# Nanobody variants against an Oscillatoriales anti-anti-sigma factor

The target was the anti-anti-sigma regulatory factor (antagonist of anti-sigma factor) from Oscillatoriales.

Target sequence: MTSSQAIRQPIVFQPQAGLDEATLSTIEQAVAQCDRGTLFAIDMSQVEMIDSPGLFTLVSALRTAREHGSRLAIYHLKSPVRVIFEITQLDRLFEIFDTQEAAIAAIAPELSSSNTNSDLAAA

Starting nanobody, numbered sequentially along the chain: EVQLVESGGGLVQPGGSLTLSCAASGFTFSTYLMAWYRQAPGKKRELVAFILSGGRTNYMDSVKGRFTISRDNAKNSVYLQMNSLRAEDTAVYYCAALPRNFANISWGQGTLVTVSS

Backbone model:
Amino acid sequence: MTSSQAIRQPIVFQPQAGLDEATLSTIEQAVAQCDRGTLFAIDMSQVEMIDSPGLFTLVSALRTAREHGSRLAIYHLKSPVRVIFEITQLDRLFEIFDTQEAAIAAIAPELSSSNTNSDLAAA
Amino acid sequence: EVQLVESGGGLVQPGGSLTLSCAASGFTFSTYLMAWYRQAPGKKRELVAFILSGGRTNYMDSVKGRFTISRDNAKNSVYLQMNSLRAEDTAVYYCAALPRNFANISWGQGTLVTVSS
Repeated sequence: MTSSQAIRQPIVFQPQAGLDEATLSTIEQAVAQCDRGTLFAIDMSQVEMIDSPGLFTLVSALRTAREHGSRLAIYHLKSPVRVIFEITQLDRLFEIFDTQEAAIAAIAPELSSSNTNSDLAAA
Repeated sequence: EVQLVESGGGLVQPGGSLTLSCAASGFTFSTYLMAWYRQAPGKKRELVAFILSGGRTNYMDSVKGRFTISRDNAKNSVYLQMNSLRAEDTAVYYCAALPRNFANISWGQGTLVTVSS
């Protein structure tokens, strides 16, 4: 038996200006083609603002990942977007991190060199 | 002017049920994200559930399976059906209306829900 609990490389999406229907379609297609337990991540570094259609995209992506048995992380929120998430408390729906490295360390610790855990720690 | 009026709060036993209502006016209700927040004594206001203009819903983990949010665009109303209530659900519940750009969230006055034996 080899370590078939193999390294789960995150699949990263980087929307350029906004969270539109094309972005959602791309995420949904990728989720459908990946194994259960895959980490999907959205790099928000190019997203300057969020509105209701953008939230629909994020919520839909989250739901798709969860229904597929996978997880969705979000990182690099710009300040205007972060403020909206904090005021509305939508940040409590999502796994939000400052960086990709932080997301990997929290969700896929076997990819992190600082992981000292050898017990069951499945999230 | 945006106005949100909550109703339906009260005293209920653990395991009981309540339906909260929020009557809305002063905006194009069908285009807004509507939400319920709650504030327990000594705690910060927290999101409970929301419903998008198209009807898609989402819930915080603490209430999934017990609470249901719904909207009636013809009556400009949003509802929160609360089942299997627990003591930790005791709070003032606020209806919130969130415009498309999330600027200037509008809040109701709140309705008190007390869950105690």

All structures and outcomes described here were computed by a structure prediction model, and none was tested experimentally.

## The CDR3 loop and the CDR2 strand

The first mutant changed the binder's Arg100 to Gly, in CDR3, and was predicted to bind worse than the starting design, which remained the parent sequence. Arg100 had formed a salt bridge with target Asp51, rested against target Pro53 and shared a backbone hydrogen bond with target Ser52. The mutant had no reliable pose. Glycine removed the charge and probably loosened the loop as well.

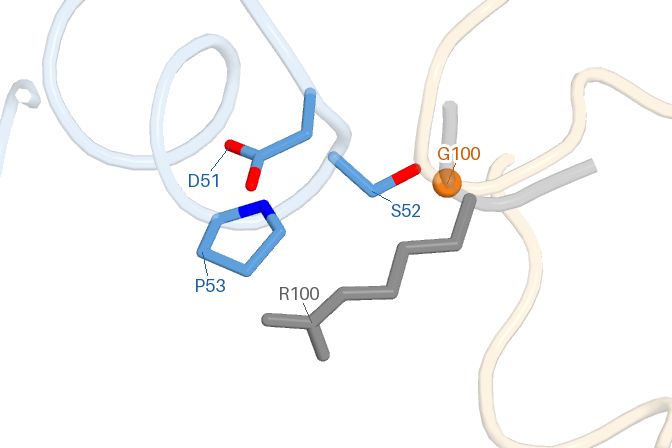
Binder Arg100 to Gly beside target Asp51, Ser52 and Pro53, with the old side chain in gray, the new residue in orange and the target's residues in blue. The close-ups each come from a single predicted structure, whose polar contacts are dashed; the text follows the consensus of the predictions, so the two can differ.

Changing Phe50 to Ile, in CDR2, also made predicted binding worse. The ring had covered a hydrophobic patch formed by target Val59, Leu90 and Leu93, and without it the binder could not be placed with confidence. Isoleucine is also nonpolar, so its shorter reach or branched shape may have been the difficulty.

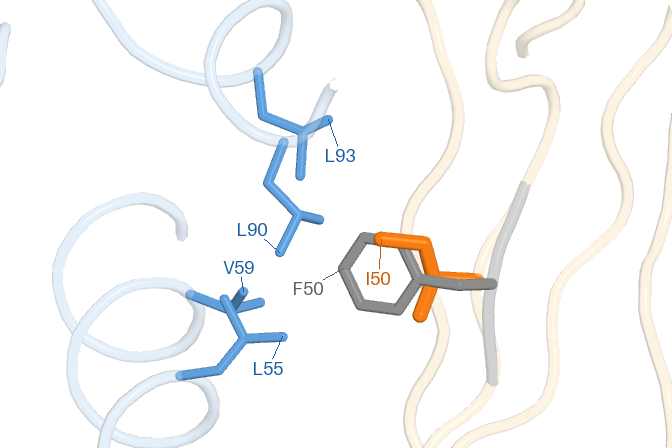
Binder Phe50 to Ile, laid onto the earlier pose, with target Leu55, Val59, Leu90 and Leu93.

With Thr57 to Gln, further along CDR2, the nanobody was predicted to bind far better, and this mutant became the parent sequence. Both residues hydrogen bonded to target Arg63 through their backbone, so the direct contact did not explain the gain.

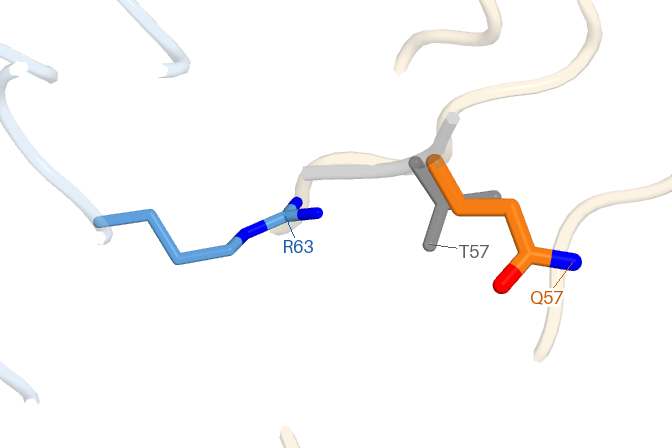
Binder Thr57 to Gln beside target Arg63.

The CDR3 mutant Phe102 to His was predicted to bind far worse. In the starting design, the phenyl ring had sat among target Ile50, Asp51, Ser52, Leu55 and Ile84. Histidine gave no dependable pose, plausibly because a polar ring is costly to bury among those aliphatic side chains.

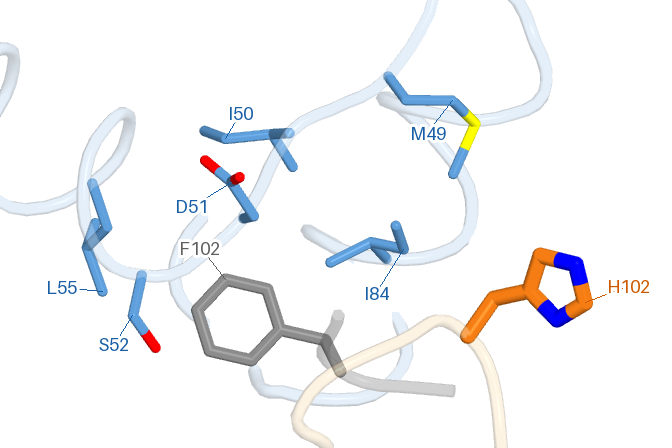
Binder Phe102 to His, laid onto the earlier pose, with target Met49, Ile50, Asp51, Ser52, Leu55 and Ile84.

Asn58 to Met in CDR2 came together with Pro99 to Ser in CDR3, and the pair was predicted to bind worse. Asn58 had touched target Val59 and hydrogen bonded to target Arg63. Methionine spread over target Val59, Leu62, Arg63 and Leu93 but gave up that bond. Neither residue at binder position 99 made steady contact, yet the neighboring Arg100 lost its salt bridge to target Asp51 and its contact with target Pro53. These losses may have outweighed the added packing, though neither mutation could be blamed alone.

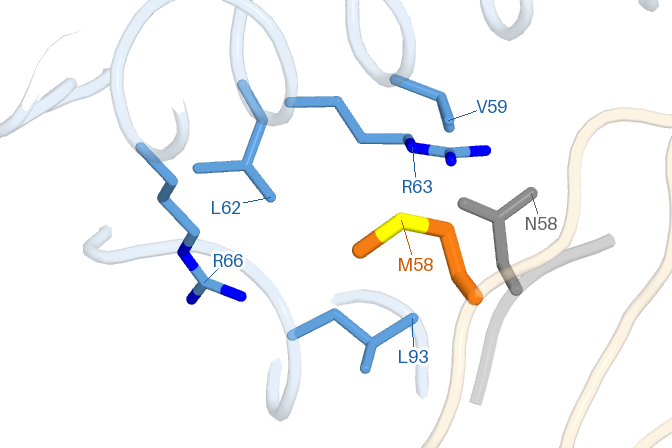
Binder Asn58 to Met with target Val59, Leu62, Arg63, Arg66 and Leu93.

Predicted binding was worse when the binder's Arg100 was changed to Lys. Lysine kept the backbone hydrogen bond to target Ser52 but lost both the salt bridge to target Asp51 and the contact with target Pro53. Positive charge alone seemed insufficient, perhaps because arginine's longer reach and flat guanidinium group let it engage both residues at once.

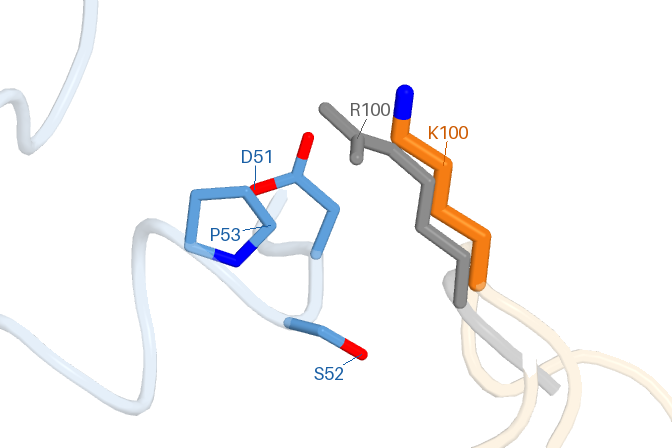
Binder Arg100 to Lys with target Asp51, Ser52 and Pro53.

## Around the target helix bearing Phe56

The CDR2 mutant Leu52 to Asn was predicted to bind better and became the parent sequence, with Gln57 retained. Leucine had touched target Leu55 and Phe56, whereas asparagine touched only Phe56, and the binder shifted its pose. Binder Leu33 now met target Ser52 and Phe56, and binder Phe50 also reached Phe56. In exchange, the framework lost the backbone hydrogen bonds from Arg45 and Leu47 to target Gln89, along with the salt bridge from Glu46 to target Arg92. The gain probably came from this reseating around the target's aromatic ring, since asparagine itself added no contact.

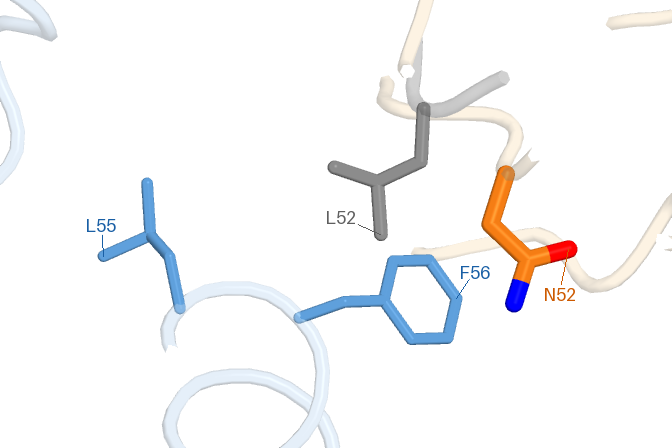
Binder Leu52 to Asn with target Leu55 and Phe56.

Combining Leu33 to Ser in CDR1 with Asn52 to Met in CDR2 gave a mutant predicted to bind far worse. Methionine lay against target Pro53 and Phe56, but serine only grazed target Ser52 and no longer reached Phe56. Binder Phe50 also came away from target Leu90. Losing leucine's cover over the target ring was a plausible cause, although the two mutations were not separated.

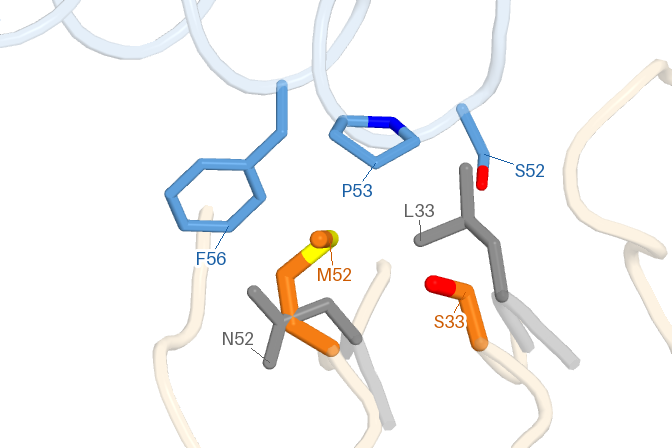
Binder Leu33 to Ser and Asn52 to Met with target Ser52, Pro53 and Phe56.

Lengthening the binder's Asn58 to Gln left predicted binding about the same, and the parent sequence kept asparagine. Both amides touched target Phe56 and Val59 and hydrogen bonded to target Ser60. Glutamine leaned on target Arg63 without asparagine's hydrogen bond to it, but that arginine gained a bond to the backbone of binder Tyr59 and a salt bridge with binder Asp61. The exchanges may simply have balanced.

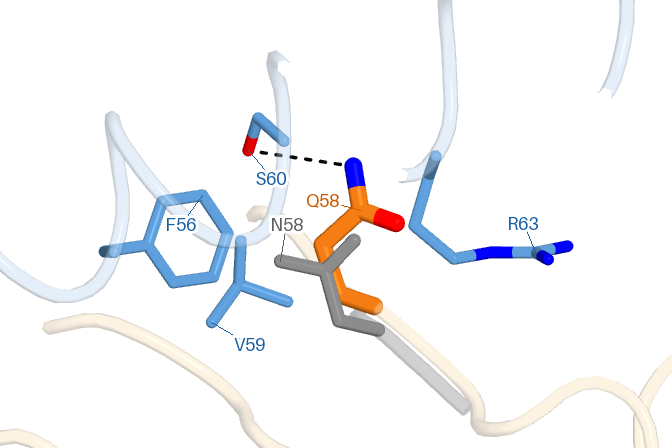
Binder Asn58 to Gln with target Phe56, Val59, Ser60 and Arg63.

A CDR3 double mutant, Arg100 to Lys with Phe102 to Asn, was predicted to bind far worse. Lysine only brushed target Asp51 and Ser52, without the salt bridge or backbone bond. Asparagine scarcely reached target Ile84, where phenylalanine had also contacted target Asp51, Ser52, Leu55 and Thr88. New contacts from binder Asp61 and Pro99 apparently could not compensate. The result agreed with the earlier single mutants at both positions, without showing how the loss was shared.

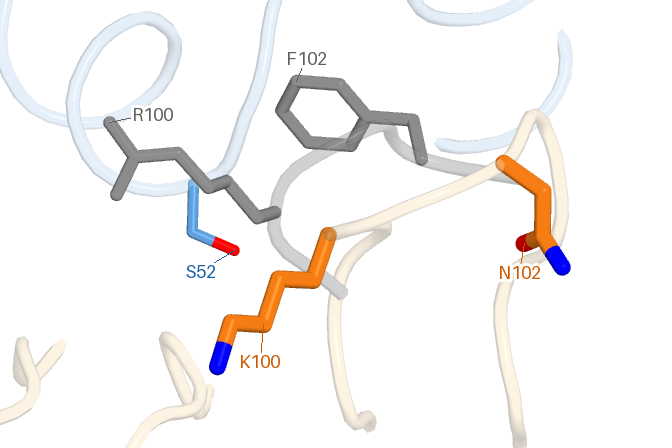
Binder Arg100 to Lys and Phe102 to Asn near target Ser52, with the old binder laid onto the new pose.

Mutating the binder's Asn52 to Ile made predicted binding worse. Isoleucine still touched target Phe56, but the pose moved again. The framework's backbone bonds to target Gln89 returned, while binder Leu33 and Phe50 both let go of Phe56. This largely reversed the earlier exchange, suggesting that branched hydrophobic residues at binder position 52 favored a less productive seating.

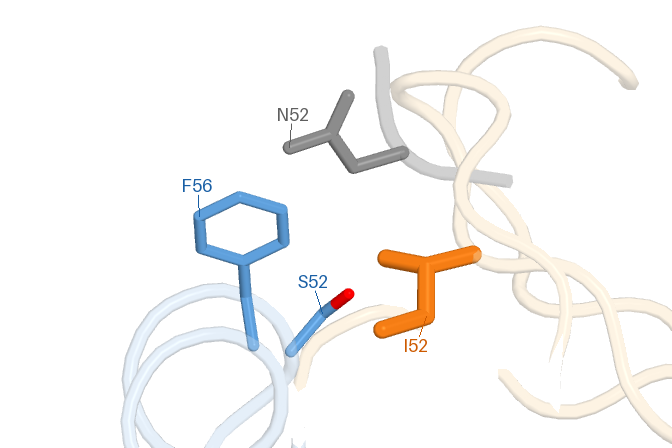
Binder Asn52 to Ile with target Ser52 and Phe56.

## The CDR3 pocket and the polar edge of CDR2

When Leu98 to Thr was paired with Arg100 to Lys in CDR3, the mutant was predicted to bind worse. Leucine had lightly touched target Ser52 and Thr88, and threonine kept only the former. Lysine stayed against target Asp51 and Pro53 and held the backbone bond, but again made no salt bridge. Elsewhere, binder Tyr37 lost contact with target Gln89, and binder Asn58 lost its bond to target Arg63. Lysine had already been unfavorable alone, so threonine's share was uncertain.

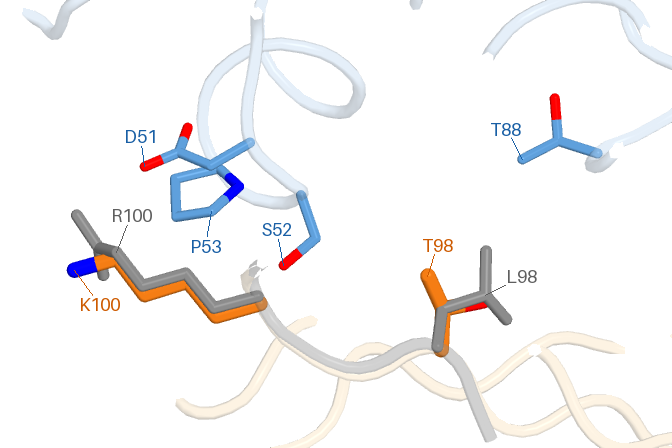
Binder Leu98 to Thr and Arg100 to Lys with target Asp51, Ser52, Pro53 and Thr88.

Phe102 to Leu gave a binder predicted to bind better, and the mutation joined Gln57 and Asn52 in the parent sequence. Leucine retained the contacts with target Asp51, Ser52, Leu55 and Ile84, and traded target Thr88 for Ile50. Taken with the histidine and asparagine mutants, this suggested that the pocket needed a nonpolar occupant and that an aliphatic one fitted more comfortably than a ring.

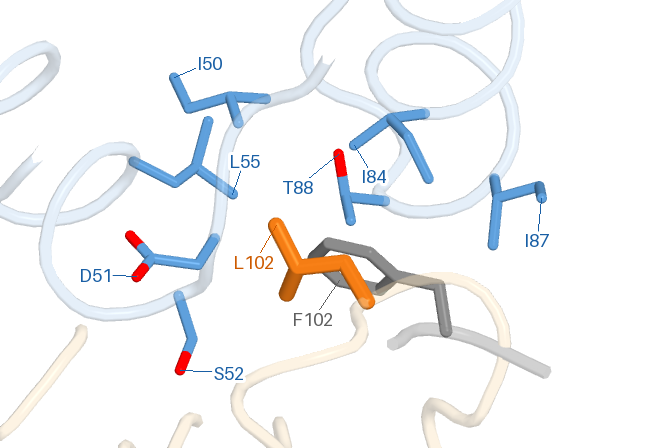
Binder Phe102 to Leu with target Ile50, Asp51, Ser52, Leu55, Ile84, Ile87 and Thr88.

In CDR2, the Asn58 to His mutant was predicted to bind far worse. Asparagine had hydrogen bonded to target Ser60, Arg63 and the backbone of Phe56. Histidine covered much the same surface but kept only the bond to Ser60. Since glutamine had given up the bond to target Arg63 without penalty, the rigid ring may have been less able than an amide to allow compensating interactions.

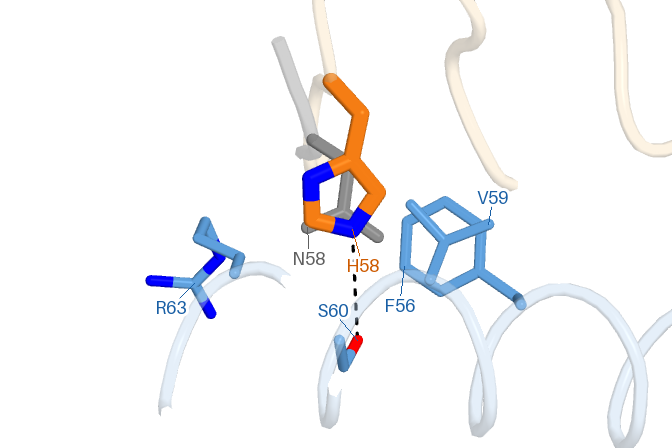
Binder Asn58 to His with target Phe56, Val59, Ser60 and Arg63.

## The CDR3 flanks and the hydrophobic patch

The nanobody was predicted to bind worse with Pro99 to Tyr in CDR3. Both residues made only glancing contact with target Ser52, so the contacts offered no explanation. Proline restricts the backbone and may have helped to position binder Arg100, which would also fit the salt bridge lost in the earlier mutant containing Ser99.

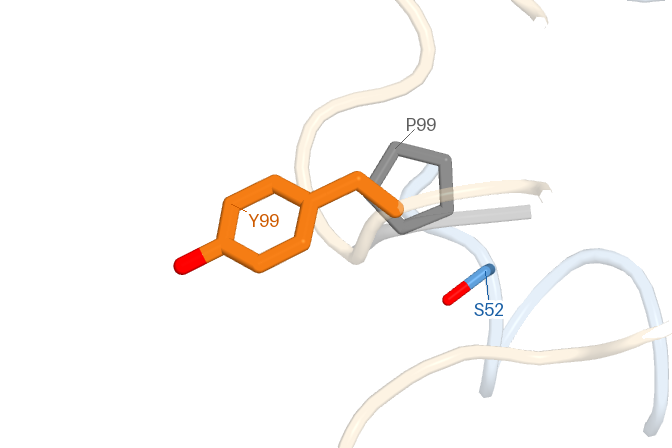
Binder Pro99 to Tyr beside target Ser52.

One residue earlier in the loop, Leu98 to Pro made predicted binding far worse. Leucine had only skimmed target Ser52, Leu55 and Thr88, yet the proline mutant had no trustworthy pose. Proline lacks a backbone NH and could have distorted the base of CDR3.

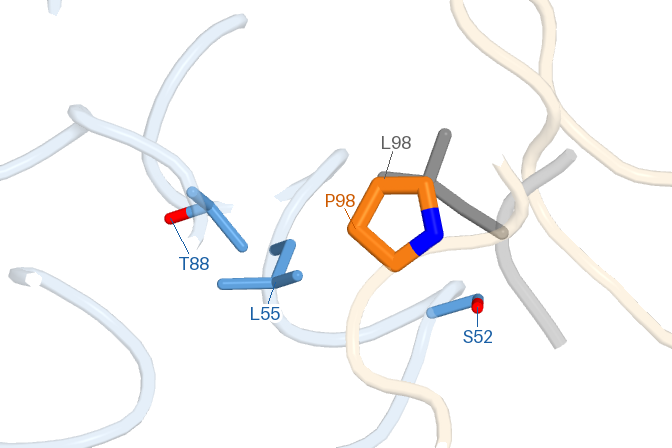
Binder Leu98 to Pro with target Ser52, Leu55 and Thr88.

The binder's Leu98 to Ala mutant was likewise predicted to bind far worse. Alanine made no consistent contact, and binder Tyr37 came away from target Gln89. Alanine suits most backbone conformations, so leucine's bulk itself seemed to matter. It may have supported the loop, a role that its faint target contacts would not reveal.

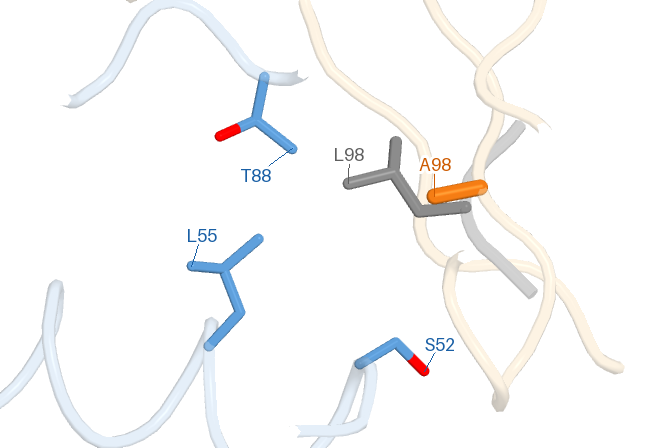
Binder Leu98 to Ala with target Ser52, Leu55 and Thr88.

A mutant carrying Phe50 to Met in CDR2 and Ala103 to Gly in CDR3 was predicted to bind better, and both mutations were kept. Methionine held on to target Phe56 and Val59 but not Leu90. Glycine lightly approached target Ile84 and Ile87, where alanine had made no steady contact, and binder Leu102 lost its contact with target Ile50. These changes did not clearly explain the gain. A more adaptable side chain at position 50 or a freer CDR3 turn could have helped, but neither mutation was tried alone.

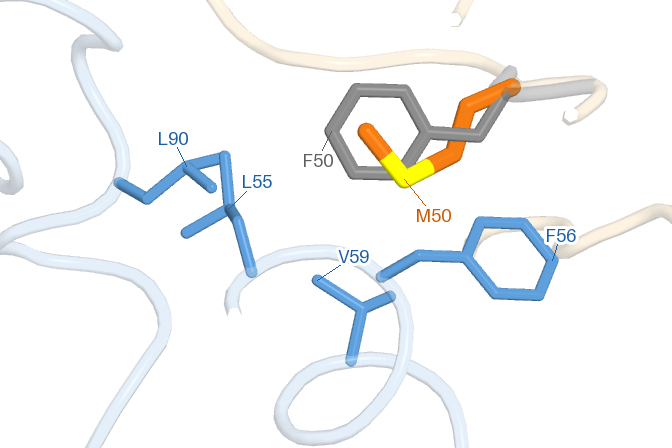
Binder Phe50 to Met with target Leu55, Phe56, Val59 and Leu90.

## The whole interface

The best design carried Phe50 to Met, Leu52 to Asn, Thr57 to Gln, Phe102 to Leu and Ala103 to Gly. It was predicted to bind far better than the starting nanobody, and its interface was modelled with confidence.

Final sequence: EVQLVESGGGLVQPGGSLTLSCAASGFTFSTYLMAWYRQAPGKKRELVAMINSGGRQNYMDSVKGRFTISRDNAKNSVYLQMNSLRAEDTAVYYCAALPRNLGNISWGQGTLVTVSS

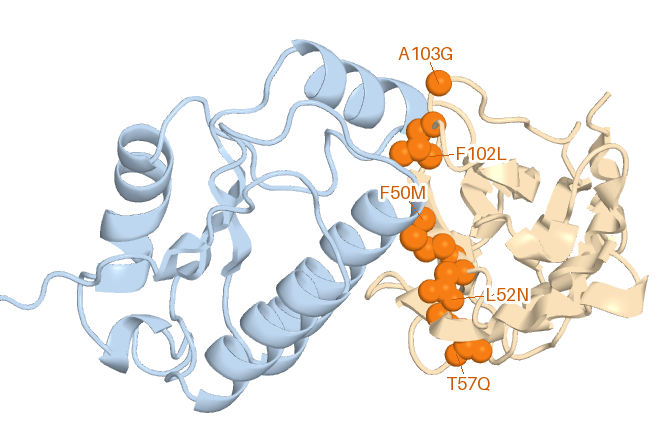
The final complex, with the target in pale blue, the binder in pale orange and the side chains that differ from the start as orange spheres.

The predictions favored a binder that gripped the target's Asp51 to Pro53 segment with CDR3. Binder position 100 called for arginine, pairing with target Asp51, and position 102 for a nonpolar side chain, preferably leucine, against target Leu55 and Ile84. Binder Leu98 and Pro99 were worth keeping despite their sparse contacts, probably for the shape of the loop.

Along the adjoining helix, the predictions favored surrounding target Phe56 with binder Leu33, Asn52 and a long nonpolar residue at position 50. An amide at binder position 58 suited target Ser60 and Arg63, and glutamine was strongly preferred to threonine at position 57 for reasons that stayed unclear. Framework Tyr37, Leu47 and Met60 met target Thr88, Leu90 and Leu93, respectively, but were never varied.

The binder substitutions to avoid, according to these predictions, were glycine or lysine at 100, polar residues at 102, alanine or proline at 98, tyrosine at 99, histidine at 58, isoleucine at 50 and branched hydrophobic residues at 52.